Biochemist: The target is a DUF7344 domain-containing protein from Halorussus, or possibly one domain of it: MTDSRLDPILGALAHPRRIAVMRCLTSEYLPIPVPSFATYLALSLFADAEADDFEEFRSEVHDSLYHVHLPILAEAGIVDYDPDLADGVIDEGPEFETAVALLEASE

The starting binder is a nanobody, numbered sequentially rather than by an antibody scheme: EVKLVESGGGLVQPGGSLRLSCAASGSLSYFLDIGWYRQTPGKQRDLVADIVADGRLNYGDSVKGRFTISRDNTKNTVYLQMNSLKPEDTAVYYCYGKIVRALEYWGQGTQVTVSS

Predicted starting complex, target first:
Amino acid sequence: MTDSRLDPILGALAHPRRIAVMRCLTSEYLPIPVPSFATYLALSLFADAEADDFEEFRSEVHDSLYHVHLPILAEAGIVDYDPDLADGVIDEGPEFETAVALLEASE
Amino acid sequence: EVKLVESGGGLVQPGGSLRLSCAASGSLSYFLDIGWYRQTPGKQRDLVADIVADGRLNYGDSVKGRFTISRDNTKNTVYLQMNSLKPEDTAVYYCYGKIVRALEYWGQGTQVTVSS
Repeated sequence: MTDSRLDPILGALAHPRRIAVMRCLTSEYLPIPVPSFATYLALSLFADAEADDFEEFRSEVHDSLYHVHLPILAEAGIVDYDPDLADGVIDEGPEFETAVALLEASE
Repeated sequence: EVKLVESGGGLVQPGGSLRLSCAASGSLSYFLDIGWYRQTPGKQRDLVADIVADGRLNYGDSVKGRFTISRDNTKNTVYLQMNSLKPEDTAVYYCYGKIVRALEYWGQGTQVTVSS
């Protein structure tokens, strides 16, 4: 590939959970509050998870979103996310549409 | 699993009061929108009251000043206090919640009847 600007975006998308995040984000209007989104993501993943307790699973999903996955997506410019804001919301970053296009191409 | 369970409906005289409860199976913070709709036979469900994620309260025109929506975050419960009830308030009242645009939930409904 001749465009090295894609390397950070491809790196941020190199994880199954972050791919699931992007699929859920593209089905919704942004900005979206993190608690609502985490619940949606957890529901979408729960059938395949080896978990018996939805609230415990949802809590794990929320924590990994907050501490790991959203920061990685934000650093790559894919989402606009500031964990220090009182109204924690997820919005599109400048690379959001590029990330979506890359995922659709790799389908 | 997300569930909404209503309680508190019943028969009341005109001018009376009732309080409806809607217990959510998870945190109320999960919802972009949670509240109450009502339906009379042969009509569409109409908004009675809701609370949106930023805390704003909305009321249907016919209930403003008589009904009050509130919530208790420690019990994950939304309440509808209905005062000065009129026969036209007779309906099935449904709890409604929207987590995200693609995920909407309805309770099973509770009958409110205002009759002498």

Where does it sit?

Structural biologist: All the structures and binding changes here are computed, not measured. The site is mostly helical. From the binder's CDR1 loop, Tyr30 and Leu32 lie around target Pro33, Ser36, Thr39, Glu55 and Arg58. CDR3 residues 99 to 103 cover a neighbouring patch that includes target Glu28, Tyr29 and Tyr40.

Biochemist: Binder Ser29 grazes target Pro35 and Ser36, and binder Leu32 rests against target Pro33 and Ser36. Does S29G with L32G favour binding or disfavour it?

Structural biologist: It strongly disfavours predicted binding, and no reliable pose emerges. Glycines remove side-chain packing and may loosen the loop, but this mutant cannot separate the two changes.

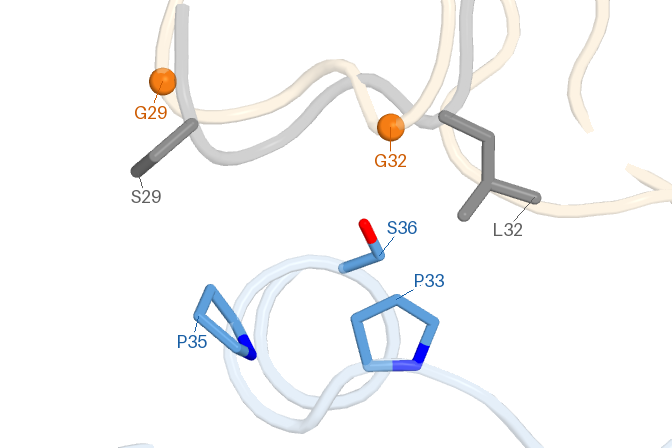
S29G and L32G near target Pro33, Pro35 and Ser36, with old side chains gray, new ones orange and target residues blue. These views use one predicted model apiece and draw its polar contacts as dashes; the description keeps to bonds found in a majority of the models.

Biochemist: Binder Tyr30 touches target Thr39 and Arg58 and hydrogen-bonds to Glu55 and, through its backbone, Ser36. Binder Leu103 meets target Tyr40. With only Y30I and L103F changed, would binding stay the same?

Structural biologist: No, it is predicted to fall sharply. The binder cannot be placed with confidence, so contacts do not reveal which change is responsible.

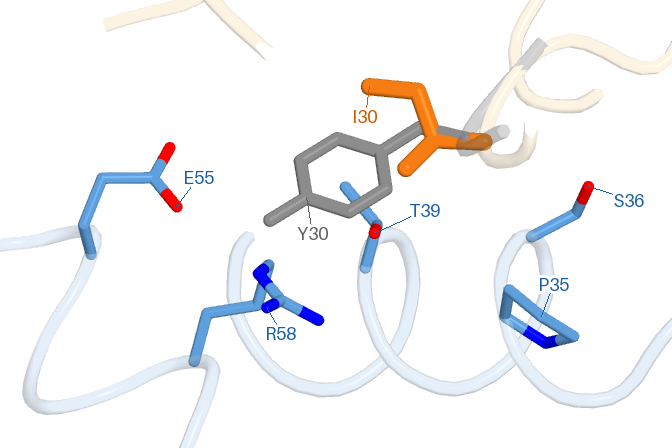
Y30I beside target Pro35, Ser36, Thr39, Glu55 and Arg58.

Biochemist: Back to binder Leu32, against target Pro33 and Ser36. After L32D alone, does the binder attach better?

Structural biologist: No, far less well in the prediction, with no convincing pose. A short, charged side chain is probably a poor partner for proline's nonpolar ring.

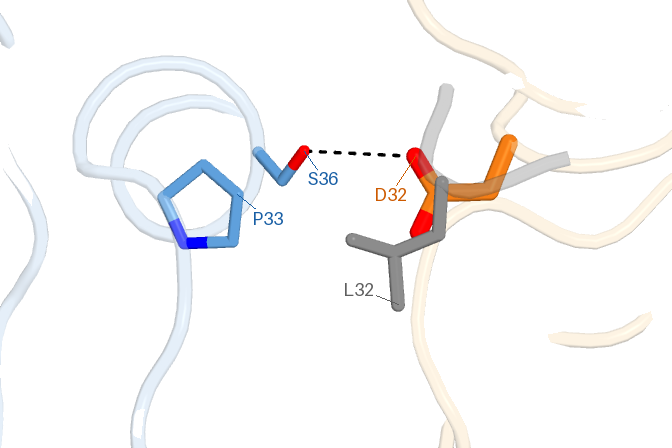
L32D beside target Pro33 and Ser36.

Biochemist: And for L32E, at that same contact, which way does binding move?

Structural biologist: Predicted binding goes down, though less steeply, and the pose is again uncertain. Glutamate's extra methylene may soften the cost of the charge. The starting sequence remains the working design.

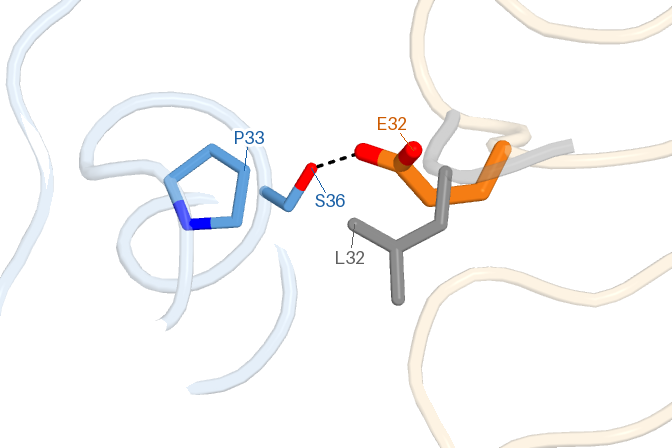
L32E beside target Pro33 and Ser36.

Biochemist: Y30W replaces the tyrosine that lies on target Thr39 and Arg58 and bonds to Glu55. Is it tolerated without loss of affinity?

Structural biologist: Yes, and predicted affinity even improves greatly, making this the working design. Trp30 gives up the Glu55 hydrogen bond, keeps the other contacts and reaches target Phe54. The broader ring's packing probably outweighs the lost bond.

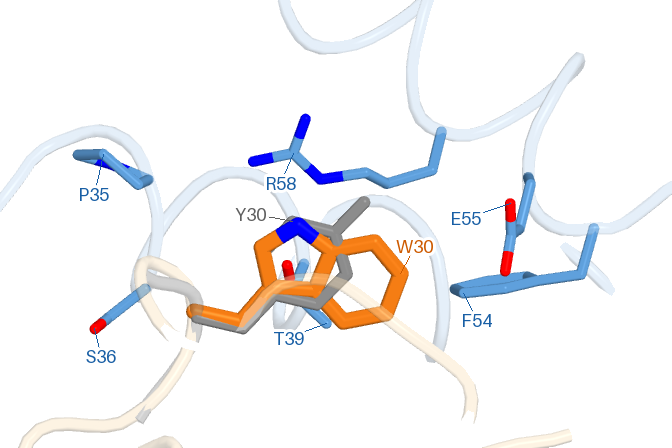
Y30W among target Ser36, Thr39, Phe54, Glu55 and Arg58.

Biochemist: Binder Ser29 still brushes target Pro35 and Ser36, while binder Leu32 contacts target Pro33 and Ser36. Does S29D with L32I help binding or hinder it?

Structural biologist: It helps, by the prediction, and both changes join the working design. Binder Asp29 settles against target Pro35, and binder Ile32 retains target Pro33 but not Ser36. Closer contact with one proline and a nonpolar partner for the other may explain the gain, though neither change can be credited alone.

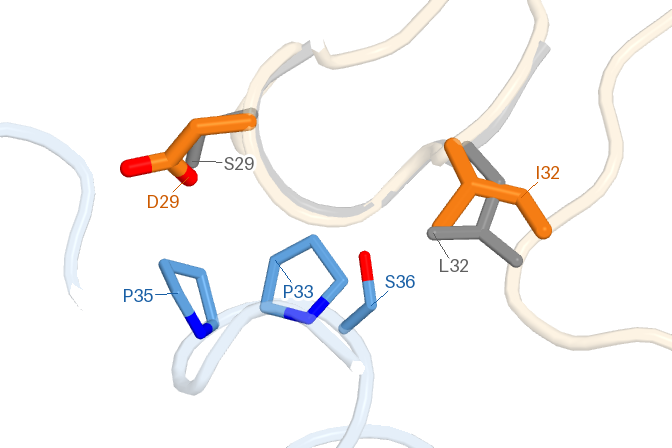
S29D and L32I near target Pro33, Pro35 and Ser36.

Biochemist: Binder Arg101 lies against target Tyr29, hydrogen-bonds to the backbone of target Ser27 and uses its own backbone to bond to Glu28. If R101P were the only difference, would binding stay the same?

Structural biologist: No, it is expected to increase, so Pro101 is carried forward. It keeps the Tyr29 contact but neither hydrogen bond. Binder Val100 and Ala102 also release target Glu28, and binder Ile99 trades target Ser36 for Tyr40. Binder Val2 gains target Leu43, and binder Asp29 gains a backbone hydrogen bond to target Ser36. Proline may stiffen CDR3 in a shape that seats the whole binder better.

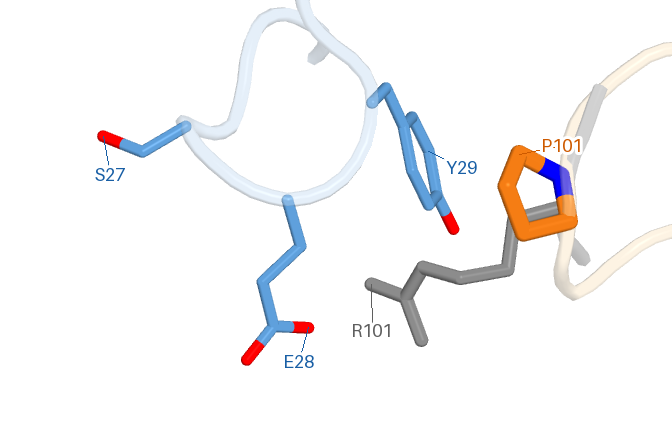
R101P beside target Ser27, Glu28 and Tyr29.

Biochemist: Binder Asp54, in CDR2, has no lasting contact with the target. Does the binder attach better after D54N?

Structural biologist: No, it is modelled to attach about as before. Asparagine makes no consistent contact either, which probably explains why, and the working design keeps Asp54.

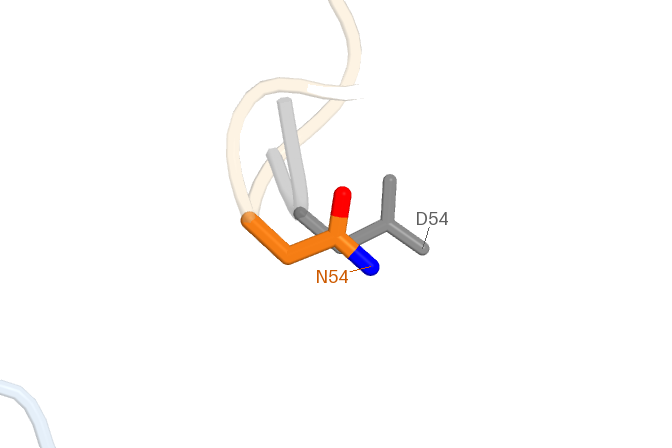
D54N, with no target residue close enough to draw.

Biochemist: Binder Gly26, in CDR1, only skims target Glu55. In which direction does G26R shift binding, if any?

Structural biologist: Steeply downward in the prediction, leaving no dependable pose. Arginine might seem a natural partner for glutamate, but the loop may need glycine's small size or backbone freedom.

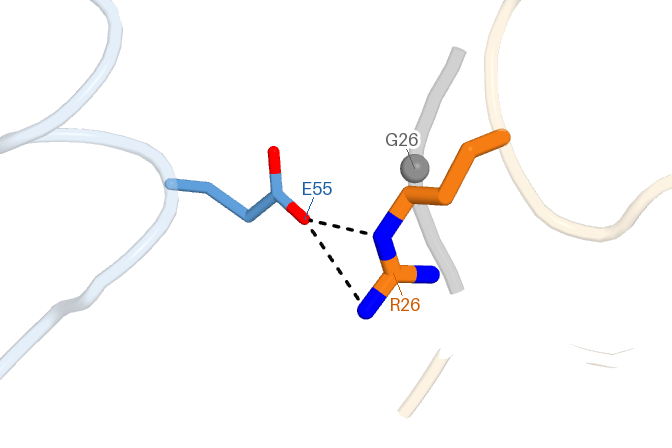
G26R near target Glu55.

Biochemist: Binder Pro101 rests on target Tyr29. Is P101L tolerated without losing affinity?

Structural biologist: No, much predicted affinity is lost. Leu101 still touches Tyr29, and binder residues 100 to 102 regain their contacts with target Glu28. However, binder Asp29, Ile99 and Val100 lose target Ser36, Tyr40 and Tyr29, respectively. Without proline, the loop seems to slip toward its earlier arrangement.

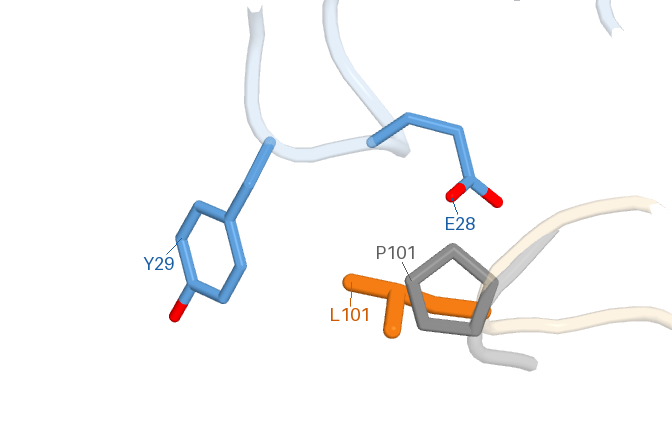
P101L beside target Glu28 and Tyr29.

Biochemist: G26A adds just a methyl group to the glycine by target Glu55. Does that favour binding or disfavour it?

Structural biologist: It heavily disfavours computed binding. Ala26 has no stable target contact, binder Val2 loses target Leu43, and binder Ile99 shifts from target Tyr40 to Ser36. Since small and large replacements both cost so much, glycine probably permits a backbone shape the loop needs.

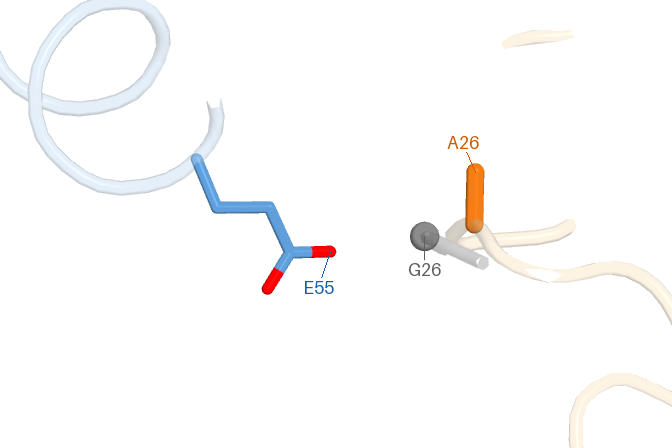
G26A near target Glu55.

Biochemist: Binder Ile99 sits against target Thr39 and Tyr40. With I99N as the sole difference, would binding hold steady?

Structural biologist: No, a large drop is predicted, without a trustworthy pose. A polar amide likely cannot replace isoleucine's hydrophobic packing on this helix.

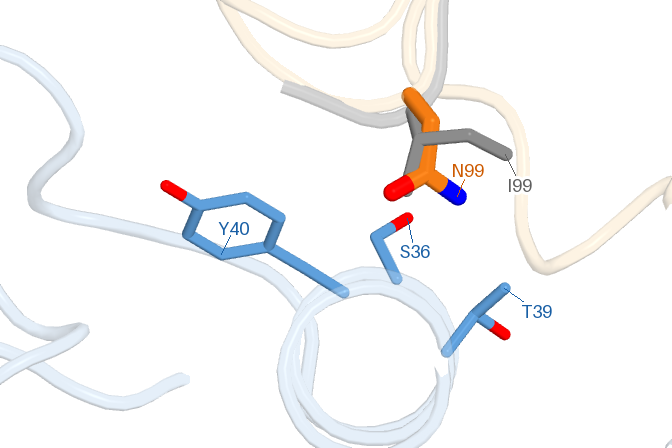
I99N laid onto the earlier design's pose, near target Ser36, Thr39 and Tyr40.

Biochemist: Return to binder Pro101, on target Tyr29. Does P101V make the binder attach better?

Structural biologist: No, it is predicted to attach less well. Val101 keeps Tyr29 and makes a backbone hydrogen bond to target Glu28, which binder Val100 also touches again. Yet the same three contacts disappear as with leucine, suggesting that proline's constraint matters more than a nonpolar side chain alone.

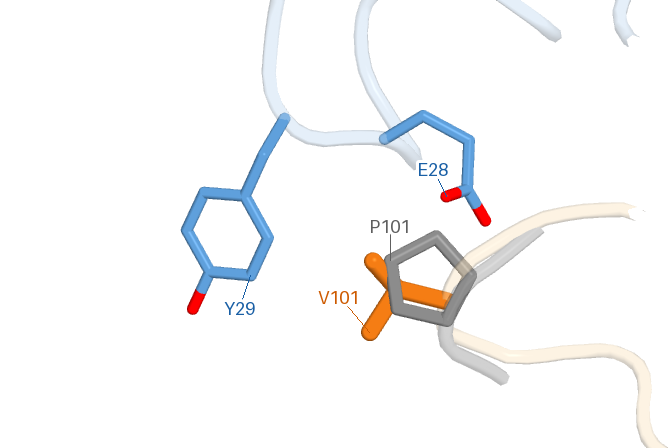
P101V beside target Glu28 and Tyr29.

Biochemist: Binder Val100 nestles against target Tyr29 and Tyr40. Which way does binding go with V100F?

Structural biologist: Far downward, as modelled. Phe100 keeps both tyrosines and adds target Ile32 and Phe37, but binder Val2 loses target Leu43, and binder Ile99 moves from target Tyr40 to Ser36. The bulky ring may win local contacts by displacing the rest of the interface.

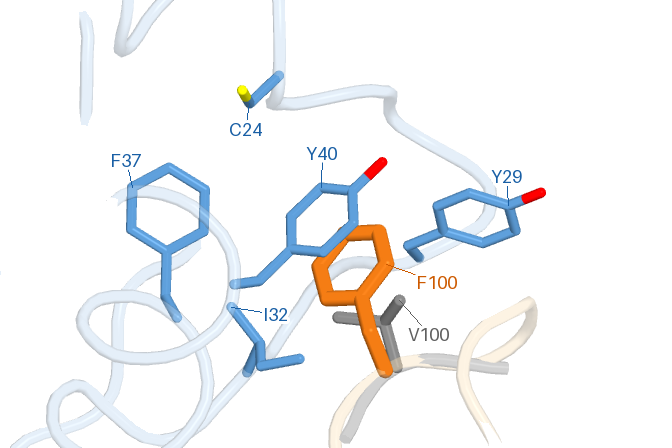
V100F among target Cys24, Tyr29, Ile32, Phe37 and Tyr40.

Biochemist: Binder Val100 touches those two tyrosines, and binder Leu103 shares target Tyr40. Are V100I and L103I tolerated together?

Structural biologist: No, predicted affinity is lost. Both isoleucines keep the same partners, while binder Val2 switches from target Leu43 to Phe54. The contacts do not clearly explain the loss or assign it to either change.

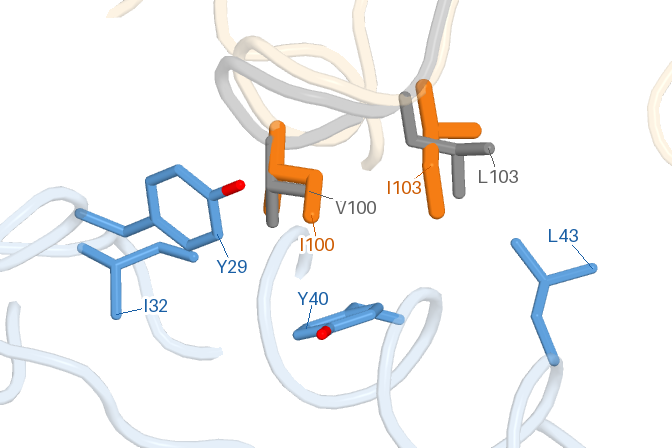
V100I and L103I near target Tyr29, Ile32, Tyr40 and Leu43.

Biochemist: In the working design, Trp30 lies against target Thr39, Phe54, Glu55 and Arg58, with a backbone bond to Ser36. Binder Pro101 meets target Tyr29. Does W30R with P101W favour binding or disfavour it?

Structural biologist: It greatly disfavours predicted binding, and no clear pose remains. Losing the aromatic packing at 30, the loop constraint at 101, or both could be responsible.

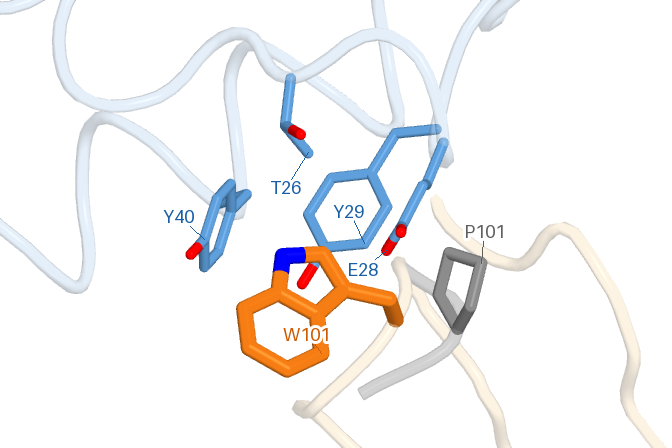
P101W laid onto the earlier design's pose, near target Thr26, Glu28, Tyr29 and Tyr40.

Biochemist: Which design comes out best overall?

Structural biologist: The one carrying S29D, Y30W, L32I and R101P, which has a confidently modelled interface and far better predicted binding than the start: EVKLVESGGGLVQPGGSLRLSCAASGSLDWFIDIGWYRQTPGKQRDLVADIVADGRLNYGDSVKGRFTISRDNTKNTVYLQMNSLKPEDTAVYYCYGKIVPALEYWGQGTQVTVSS

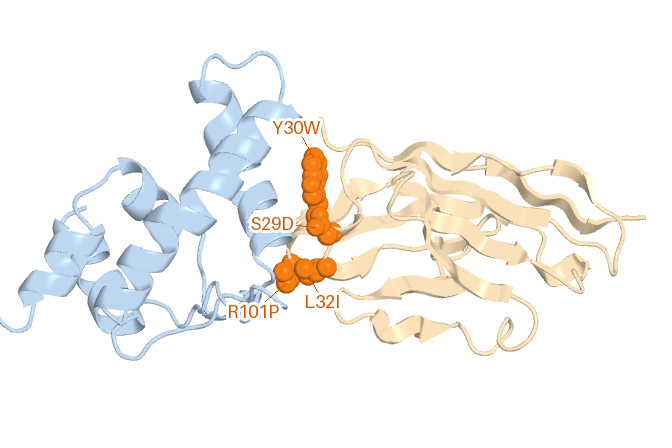
The final complex, with the target pale blue, the binder pale orange and side chains that differ from the start as orange spheres.

Biochemist: So what does this target want from a binder?

Structural biologist: The predictions favour close packing from two well-shaped loops. In CDR1, that means tryptophan at 30, spanning target Thr39, Phe54, Glu55 and Arg58. Binder Asp29 and a nonpolar Ile32, supported as a pair, meet target Pro35 and Pro33, while the loop's backbone hydrogen-bonds to target Ser36.

In CDR3, they favour modestly sized nonpolar side chains, with Ile99, Val100, Pro101 and Leu103 gathered around target Tyr29 and Tyr40. Nearby, framework Val2 meets target Leu43. Proline at 101 appears worth more than the hydrogen bonds to target Glu28 that it displaces.

On the binder, they argue against replacing Gly26 or Pro101, and against an acid at 32, a polar amide at 99 or a bulky ring at 100.